Target, a DUF2158 domain-containing protein from Chitinophagaceae: MANKFKAGDKVVLKTGSPLMTVKGHAESHTSNGNIAIIDRYECIWSDGKKAQQAVFVEDILKMVEAAK

Starting antibody Fv, with heavy (HC) and light (LC) chains each numbered sequentially: VH: QVHLVQSGSELKKPGASVKVSCKASGYNYKYYAMKWVRQAPGQGLEWMGWIMAGIDERAYAQGFTGRFVFSLDTSVDTAFLEISSLKTEDTGIYYCATNGEFVTPEEVGLAFSLGVWGRGTLVTVSS VL: QSVLTQPPSASGTPGQSVNISCSGSSSNLGGRNVYWYQQLPGTAPKLLIYRNNERPSGVPDRFSGSKSDTSASLAISGLRSEDEADYYCATFDYSTGATLFGGGTKLTVL

Here is the predicted structure of the unmutated complex.
């Protein structure tokens, strides 16, 4: 399975957001304690003063500009 | 501070068309999504779908895939809802809304809410 | 549309507490966050609660939310006459970006 987003990609939430940069895939733990990479990405953005970051599921993200 | 300013009430006959506008002001996001919600008289809130301004994408809820068209004019930050071949059951208030603004990671959950609403546009369709 | 079920009405007297329920299934409420909207008479809806129990800025702490797997509840303590409104629960579908509304509850303050 190819990753939909990669580090450096410019993305937004399909609900609306500041322009964000993908930092990479996030890890998640299954209910039985195993580590799974589920379709989640760490994204960073600026609030005009400092960098902020959060994790978003793949399904809510839209590509604006792919990383070079 | 995000404000959504909607166009005024409309009185139409069946078979006509209507175009409702929703102008966003004070919005700092370059890429925002505008959501549309219908409320028939005396009824609850009904999800219609969304249009994503910065990438020209849109989605319609089931039941709104035909006569309902979302559009956007980025030069004036205005979203439009067009309803063609109007029916009396199209009577209702049409709201535009967008997600709650977030700044910090703790507030990100606002992105999945309808935090900012227009006042609604009443569309009345009668013979 | 949806099958998030709310009682059609609720009532209370000033100073009391009331709860407004929101019932669903594992498929439409289980594993999803719940949002609450207040609609005062003649006005647009307003976000009251997000992510089950979080309050946006400006919403007083007498409004609170809770959620189990197939149900959610909005609690209003210290009930005031200005709380007379319609209240809607909702969920959010990450895959489609869609909001699923409950049928609404008319709260009367006597």
């Amino acid at each position: 399975m190819a990753n939909k987003f990669k580090a450096g990609d410019k993305v937004v939430l399909k609900t609306g957001s500041p322009l964000m940069t993908v930092k990479g895939h996030a890890e998640s733990h299954t209910s039985n304690g195993n580590i799974a990479i589920i379709d989640r990405y760490e994204c960073i953005w600026s609030d005009g003063k400092k960098a902020q970051q959060a994790v978003f599921v793949e399904d809510i993200l839209k590509m604006v500009e792919a990383a070079k | 501070q995000v404000h959504l300013v909607q166009s005024g009430s409309e009185l139409k006959k069946p078979g006509a068309s209507v175009k409702v506008s929703c102008k966003a002001s004070g919005y700092n996001y370059k890429y925002y999504a505008m959501k549309w919600v219908r409320q028939a008289p005396g009824q609850g809130l009904e999800w219609m779908g969304w249009i994503m301004a910065g990438i020209d994408e849109r989605a319609y809820a089931q039941g709104f895939t035909g006569r309902f068209v979302f559009s956007l004019d980025t030069s004036v930050d205005t979203a439009f809802l067009e309803i063609s071949s109007l029916k009396t059951e199209d009577t209702g208030i049409y709201y535009c809304a967008t997600n709650g603004e977030f700044v910090t990671p703790e507030e990100v959950g606002l992105a999945f809410s309808l935090g900012v609403w227009g006042r609604g546009t009443l569309v009345t369709v009668s013979s | 549309q949806s099958v998030l079920t709310q009682p059609p009405s609720a009532s209370g007297t000033p100073g009391q507490s009331v709860n407004i329920s929101c019932s669903g299934s594992s498929s439409n409420l289980g594993g999803r966050n719940v949002y609450w909207y207040q609609q005062l008479p003649g006005t647009a809806p307003k976000l009251l609660i997000y992510r089950n129990n979080e309050r946006p800025s400006g919403v007083p702490d007498r409004f609170s939310g809770s959620k189990s797997d197939t149900s959610a509840s909005l609690a209003i303590s210290g009930l005031r006459s200005e709380d007379e409104a319609d209240y809607y629960c909702a969920t959010f579908d990450y895959s489609t970006g869609a909001t699923l509304f409950g049928g609404g509850t008319k709260l009367t303050v006597l």

All structures and binding changes here were computed, and none was confirmed by measurement.

## Trial 1

Mutating HC tyrosine 32 to histidine, HC phenylalanine 102 to glutamate and LC tyrosine 94 to phenylalanine was predicted to disfavor binding relative to the starting design. The variant could not be placed reliably on the target. HC Tyr32 had only grazed target Gly16, while LC Tyr94 had rested against Val57 and Ile60. HC Phe102, in CDR-H3, had covered target Leu13, Ser17, Pro18 and Trp45. A charge on that largely nonpolar patch was a plausible problem, though the mutations were not separated.

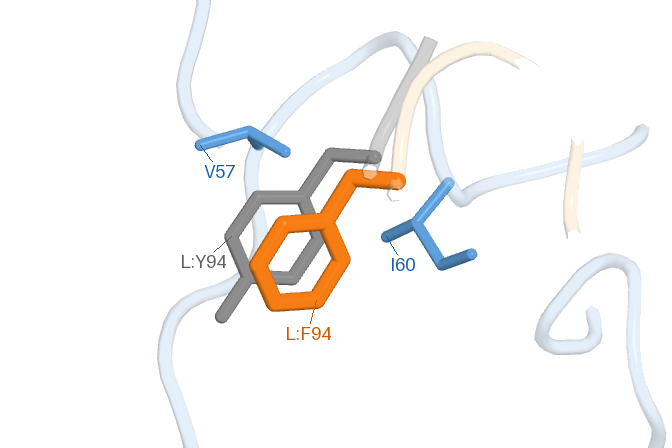
LC tyrosine 94 to phenylalanine beside target Val57 and Ile60, with the old side chain gray, the new one orange and target residues blue. In every panel, a dashed line is a polar contact in that particular model; the text follows the consensus of the predictions, so the two can differ.

## Trial 2

Following mutation of HC valine 103 to lysine, predicted binding was essentially unaltered. This CDR-H3 valine had touched target Asp47 and hydrogen-bonded through its backbone to Trp45. The variant adopted a different pose, in which the lysine made no lasting contact with the target. The starting design remained the running best.

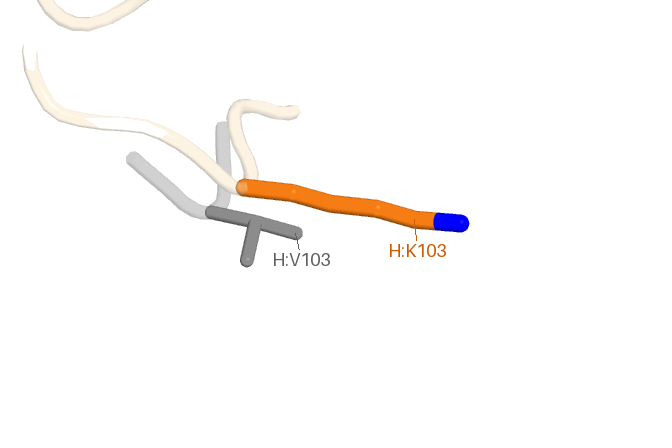
HC valine 103 to lysine, with the old binder laid onto the new pose and no target residue close enough to draw.

## Trial 3

LC glycine 97 to glutamine was predicted to weaken binding and was not kept. The glycine, in CDR-L3, had only brushed target Lys14. No dependable pose emerged with glutamine, so the cause was uncertain, but its polar amide may have suited this spot poorly.

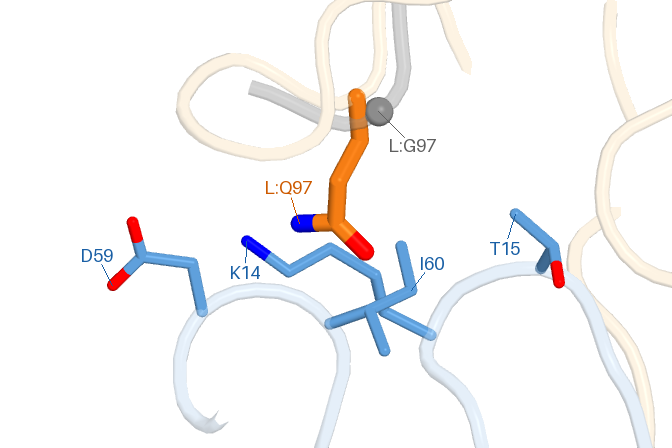
LC glycine 97 to glutamine, laid onto the earlier pose near target Lys14, Thr15, Asp59 and Ile60.

## Trial 4

The binder with HC valine 103 to lysine and LC glycine 97 to isoleucine was a far stronger predicted hit and became the running best. LC Ile97 lay against target Lys14 and Ile60, where glycine had offered no side chain. HC Lys103 kept the valine's contacts with Trp45 and Asp47, while LC Ser95 lost its backbone hydrogen bond to target Lys14.

Since the lysine alone had been neutral, adding the isoleucine made the difference, at least in this pairing. It probably buried nonpolar surface on Ile60 and the hydrocarbon stem of Lys14.

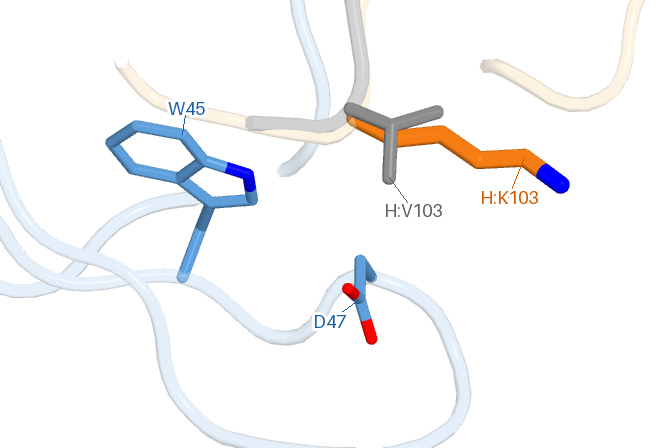
HC valine 103 to lysine beside target Trp45 and Asp47.

## Trial 5

With HC tyrosine 29 to phenylalanine and HC asparagine 99 to threonine, predicted affinity held, and the running best stood. In CDR-H1, Tyr29 had lain along target Gly16, Ser17 and Pro18, but phenylalanine made no persistent contact. In CDR-H3, Asn99 had hydrogen-bonded to the Gly16 backbone, whereas threonine only skimmed Thr15 and Gly16. The contacts did not explain why these losses cost so little.

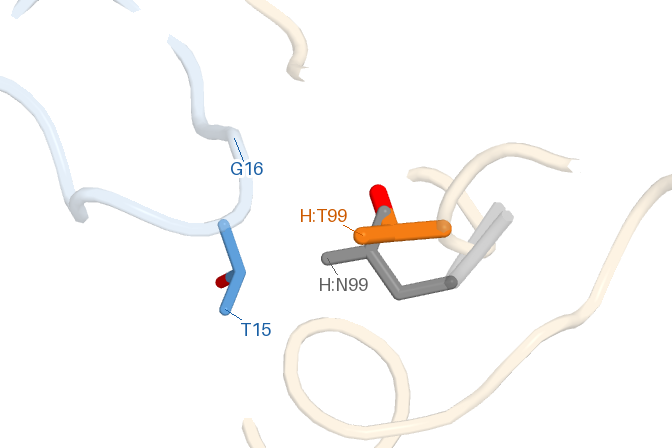
HC asparagine 99 to threonine beside target Thr15 and Gly16.

## Trial 6

HC tyrosine 29 to glycine, HC methionine 52 to aspartate and HC lysine 103 to asparagine were modeled together and appeared to impair binding severely. No credible complex was obtained, and all were dropped. Glycine removed the ring that had met the target's Gly16 to Pro18 loop. Aspartate put a short, charged group where Met52, in CDR-H2, had leaned on target Val12 and Lys14. Either could have hurt, as could changing the residue beside target Trp45 and Asp47.

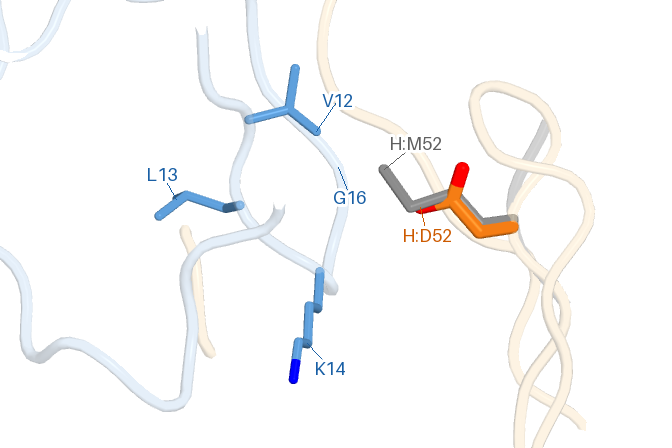
HC methionine 52 to aspartate, laid onto the earlier pose near target Val12, Leu13, Lys14 and Gly16.

## Trial 7

HC tyrosine 31 to glutamate with LC tyrosine 94 to aspartate strongly disfavored predicted binding, so neither was kept. HC Tyr31, in CDR-H1, had covered target Val12 and Val64 and shared a backbone hydrogen bond with Ser17. LC Tyr94, in CDR-L3, had covered Val57 and Ile60. The variant had no trustworthy pose. Both mutations set a carboxylate against hydrophobic side chains, where shedding water was probably costly.

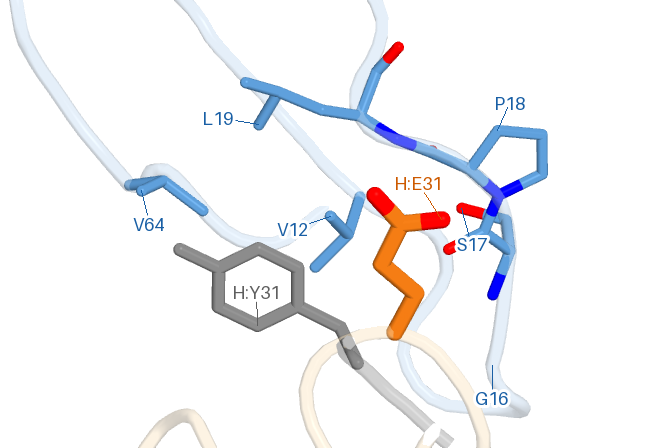
HC tyrosine 31 to glutamate, laid onto the earlier pose near target Val12, Ser17 and Val64.

## Trial 8

Following HC phenylalanine 102 to glutamate, LC tyrosine 94 to histidine and LC isoleucine 97 to leucine, predicted binding was sharply reduced, and the running best stood. As in trial 1, a variant bearing HC Glu102 could not be positioned with confidence, again suggesting that the patch around target Leu13 and Trp45 disliked charge. Both LC mutations also altered residues touching target Ile60, however, so the blame could not be assigned.

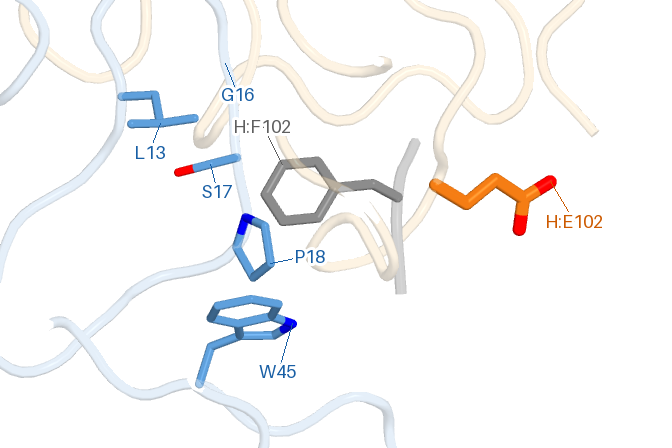
HC phenylalanine 102 to glutamate, laid onto the earlier pose near target Leu13, Ser17, Pro18 and Trp45.

## Trial 9

LC proline 56 to leucine was predicted to leave binding about the same and was not adopted. Neither residue at this CDR-L2 position engaged the target, so the added hydrophobic bulk presumably had nothing to bury.

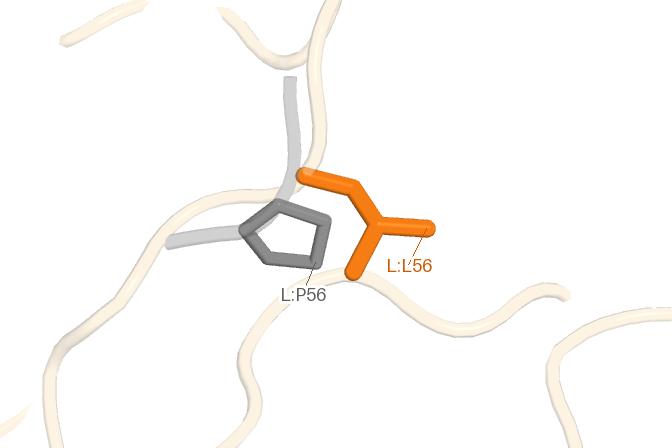
LC proline 56 to leucine, with no target residue close enough to draw.

## Trial 10

The binder with HC tyrosine 32 to leucine, HC threonine 104 to serine and HC glycine 109 to glutamate was a stronger predicted hit and became the running best. The contacts offered no clear reason. Leu32 gave up the tyrosine's faint touch on target Gly16, Ser104 grazed Trp45 and Gln52 as threonine had, and position 109 stayed clear of the target. HC Tyr31 even lost its backbone hydrogen bond to target Ser17. An effect on the shape of CDR-H1 or CDR-H3 was possible.

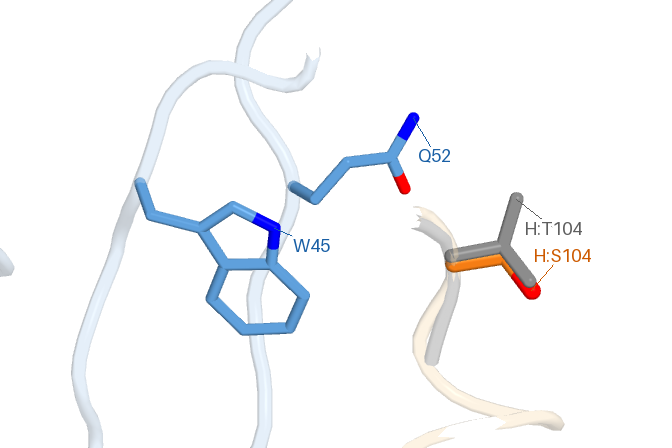
HC threonine 104 to serine beside target Trp45 and Gln52.

## Trial 11

When HC alanine 33 to methionine and LC tyrosine 94 to isoleucine were introduced, predicted affinity fell, and both were discarded. HC Met33, in CDR-H1, still touched target Thr15, but HC Lys35 lost its contact and hydrogen bond with that residue, perhaps crowded out by the larger side chain. LC Ile94 kept target Ile60 but exchanged Val57 for Asp59, a poorer partner for a hydrocarbon. Gains elsewhere, including the restored bond between HC Tyr31 and target Ser17, evidently did not compensate.

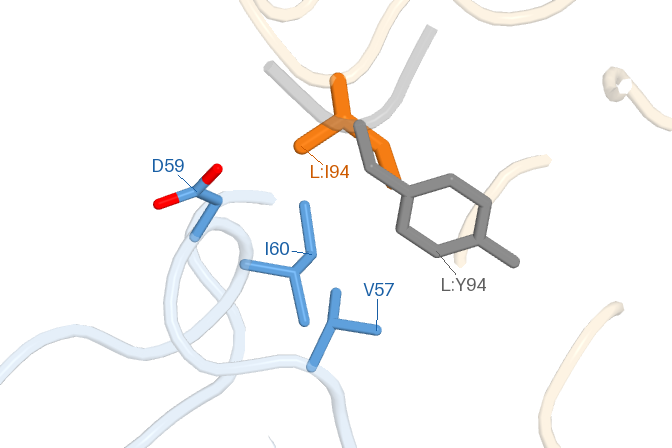
LC tyrosine 94 to isoleucine beside target Val57, Asp59 and Ile60.

## Trial 12

HC tyrosine 29 to arginine, HC asparagine 99 to leucine and HC phenylalanine 102 to valine appeared, when modeled, to impair binding greatly. The variant had no reliable placement and was set aside. All three original residues had met the target's Gly16 to Pro18 loop. Leucine could not replace the asparagine's hydrogen bond, valine offered less surface than phenylalanine, and arginine added charge, so the losses may have compounded.

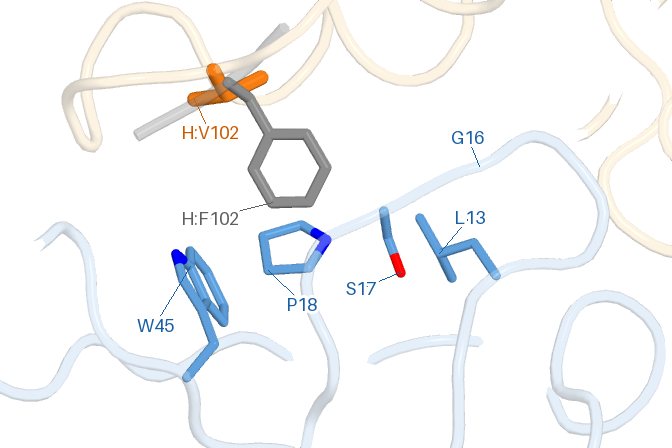
HC phenylalanine 102 to valine, laid onto the earlier pose near target Leu13, Ser17, Pro18 and Trp45.

## Trial 13

HC serine 104 back to threonine, with LC isoleucine 97 to methionine, had a neutral influence on predicted binding, and the running best stood. HC Thr104 remained marginal at target Trp45 and Gln52. LC Met97 met Lys14 and Ile60 as isoleucine had, suggesting that another nonpolar side chain could serve there. At target Thr15, HC Asn99 gained a hydrogen bond and HC Ala33 lost contact.

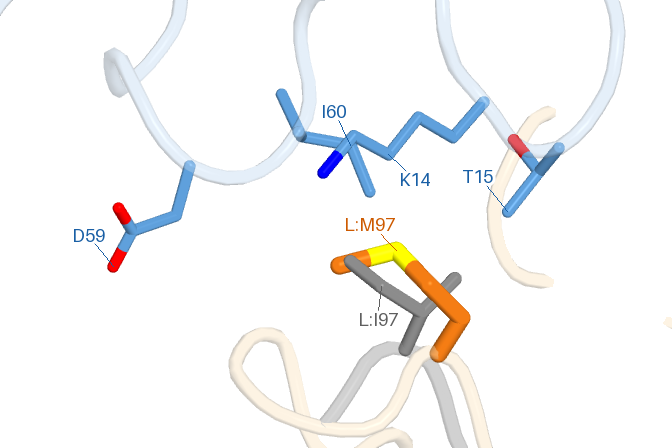
LC isoleucine 97 to methionine beside target Lys14, Thr15, Asp59 and Ile60.

## Trial 14

Following HC isoleucine 55 to leucine, HC phenylalanine 102 to isoleucine and LC tyrosine 94 to phenylalanine, predicted binding was reduced, and none was retained. HC Ile102 reached only target Trp45, giving up Leu13, Ser17 and Pro18. Its neighbors also let go, Lys103 losing its bond to Trp45 and Pro105 its contact with Gln52. In CDR-H2, Leu55 held target Lys62 more loosely than isoleucine had. LC Phe94 preserved the tyrosine's contacts, which made the HC mutations the likelier cause.

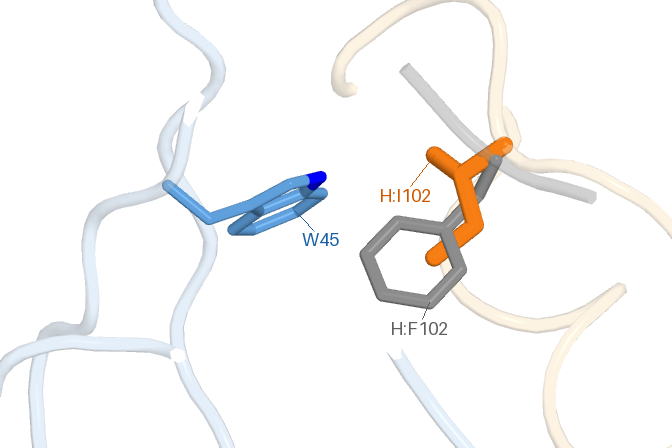
HC phenylalanine 102 to isoleucine beside target Trp45, with the old binder laid onto the new pose.

## Trial 15

HC asparagine 99 to histidine, HC valine 108 to methionine and LC serine 95 to arginine were predicted to weaken binding and were not carried forward. HC His99 hydrogen-bonded to the backbone of both target Thr15 and Gly16, but HC Met108 kept Phe56 while losing Trp45. HC Lys103 also lost its bond to Trp45, and HC Phe102 left Pro18. LC Arg95, like serine, only brushed target Asp59. The looser hold of CDR-H3 around Trp45 may have outweighed the added hydrogen bonding.

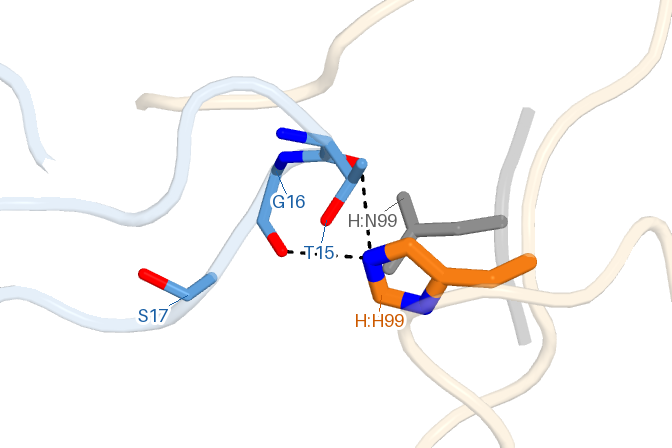
HC asparagine 99 to histidine beside target Thr15, Gly16 and Ser17.

## Trial 16

The binder with HC glycine 115 to alanine was a stronger predicted hit and became the running best. Neither residue, near the end of CDR-H3, contacted the target. HC Pro105 gained contact with target Trp45, while HC Ala33 lost Thr15. Alanine restricts a backbone more than glycine does, so it may have steadied the loop.

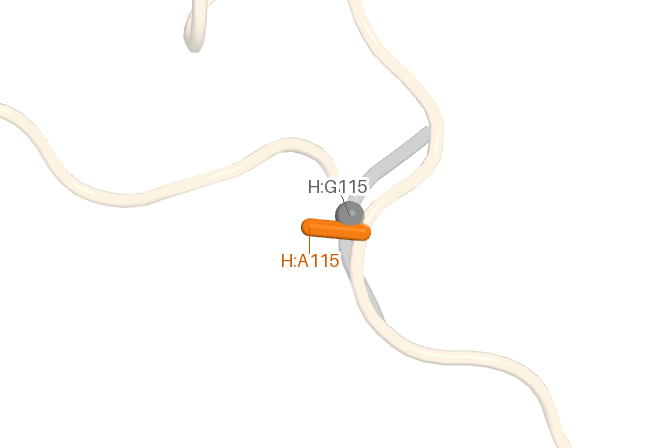
HC glycine 115 to alanine, with no target residue close enough to draw.

## The final design

The design from trial 16 was the best overall, with a confidently modeled interface and far stronger predicted binding than the start. It carried HC Leu32, Lys103, Ser104, Glu109 and Ala115, along with LC Ile97.

Final sequence: VH: QVHLVQSGSELKKPGASVKVSCKASGYNYKYLAMKWVRQAPGQGLEWMGWIMAGIDERAYAQGFTGRFVFSLDTSVDTAFLEISSLKTEDTGIYYCATNGEFKSPEEVELAFSLAVWGRGTLVTVSS VL: QSVLTQPPSASGTPGQSVNISCSGSSSNLGGRNVYWYQQLPGTAPKLLIYRNNERPSGVPDRFSGSKSDTSASLAISGLRSEDEADYYCATFDYSTIATLFGGGTKLTVL

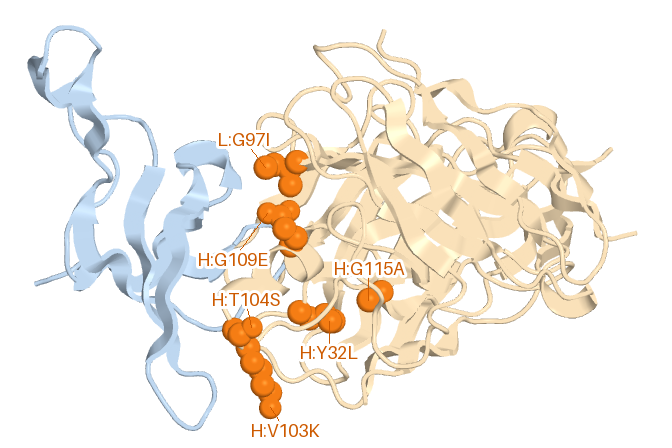
The whole final complex, with the target pale blue, the binder pale orange and side chains that differ from the start as orange spheres.

## What the target wants

The predictions favored nonpolar cover for the target's hydrophobic patches. HC Phe102 spanned target Leu13 to Trp45 across the Ser17 and Pro18 loop, with HC Pro105 and Val108 also meeting Trp45. Target Ile60 was surrounded by HC Phe112 and LC Phe92, Tyr94 and Ile97, with isoleucine or methionine preferred at LC 97. HC Tyr31 and Met52 covered target Val12.

Polar partners belonged at the target's exposed backbone and charged groups. HC Lys35, Asn99 and Ala111 hydrogen-bonded to the loop at Thr15 and Gly16, the backbone of HC Lys103 bonded to Trp45, and HC Glu57 formed a salt bridge with Lys62. Of these, positions 99 and 103 tolerated some change. Residues with little or no target contact, such as HC Ala115, also improved predicted binding.

The predictions disfavored glutamine at LC 97. They also disfavored variants with acidic residues at HC 31, 52 or 102 or LC 94, or with valine or isoleucine replacing the ring at HC 102, although those mutations were only ever tried alongside others.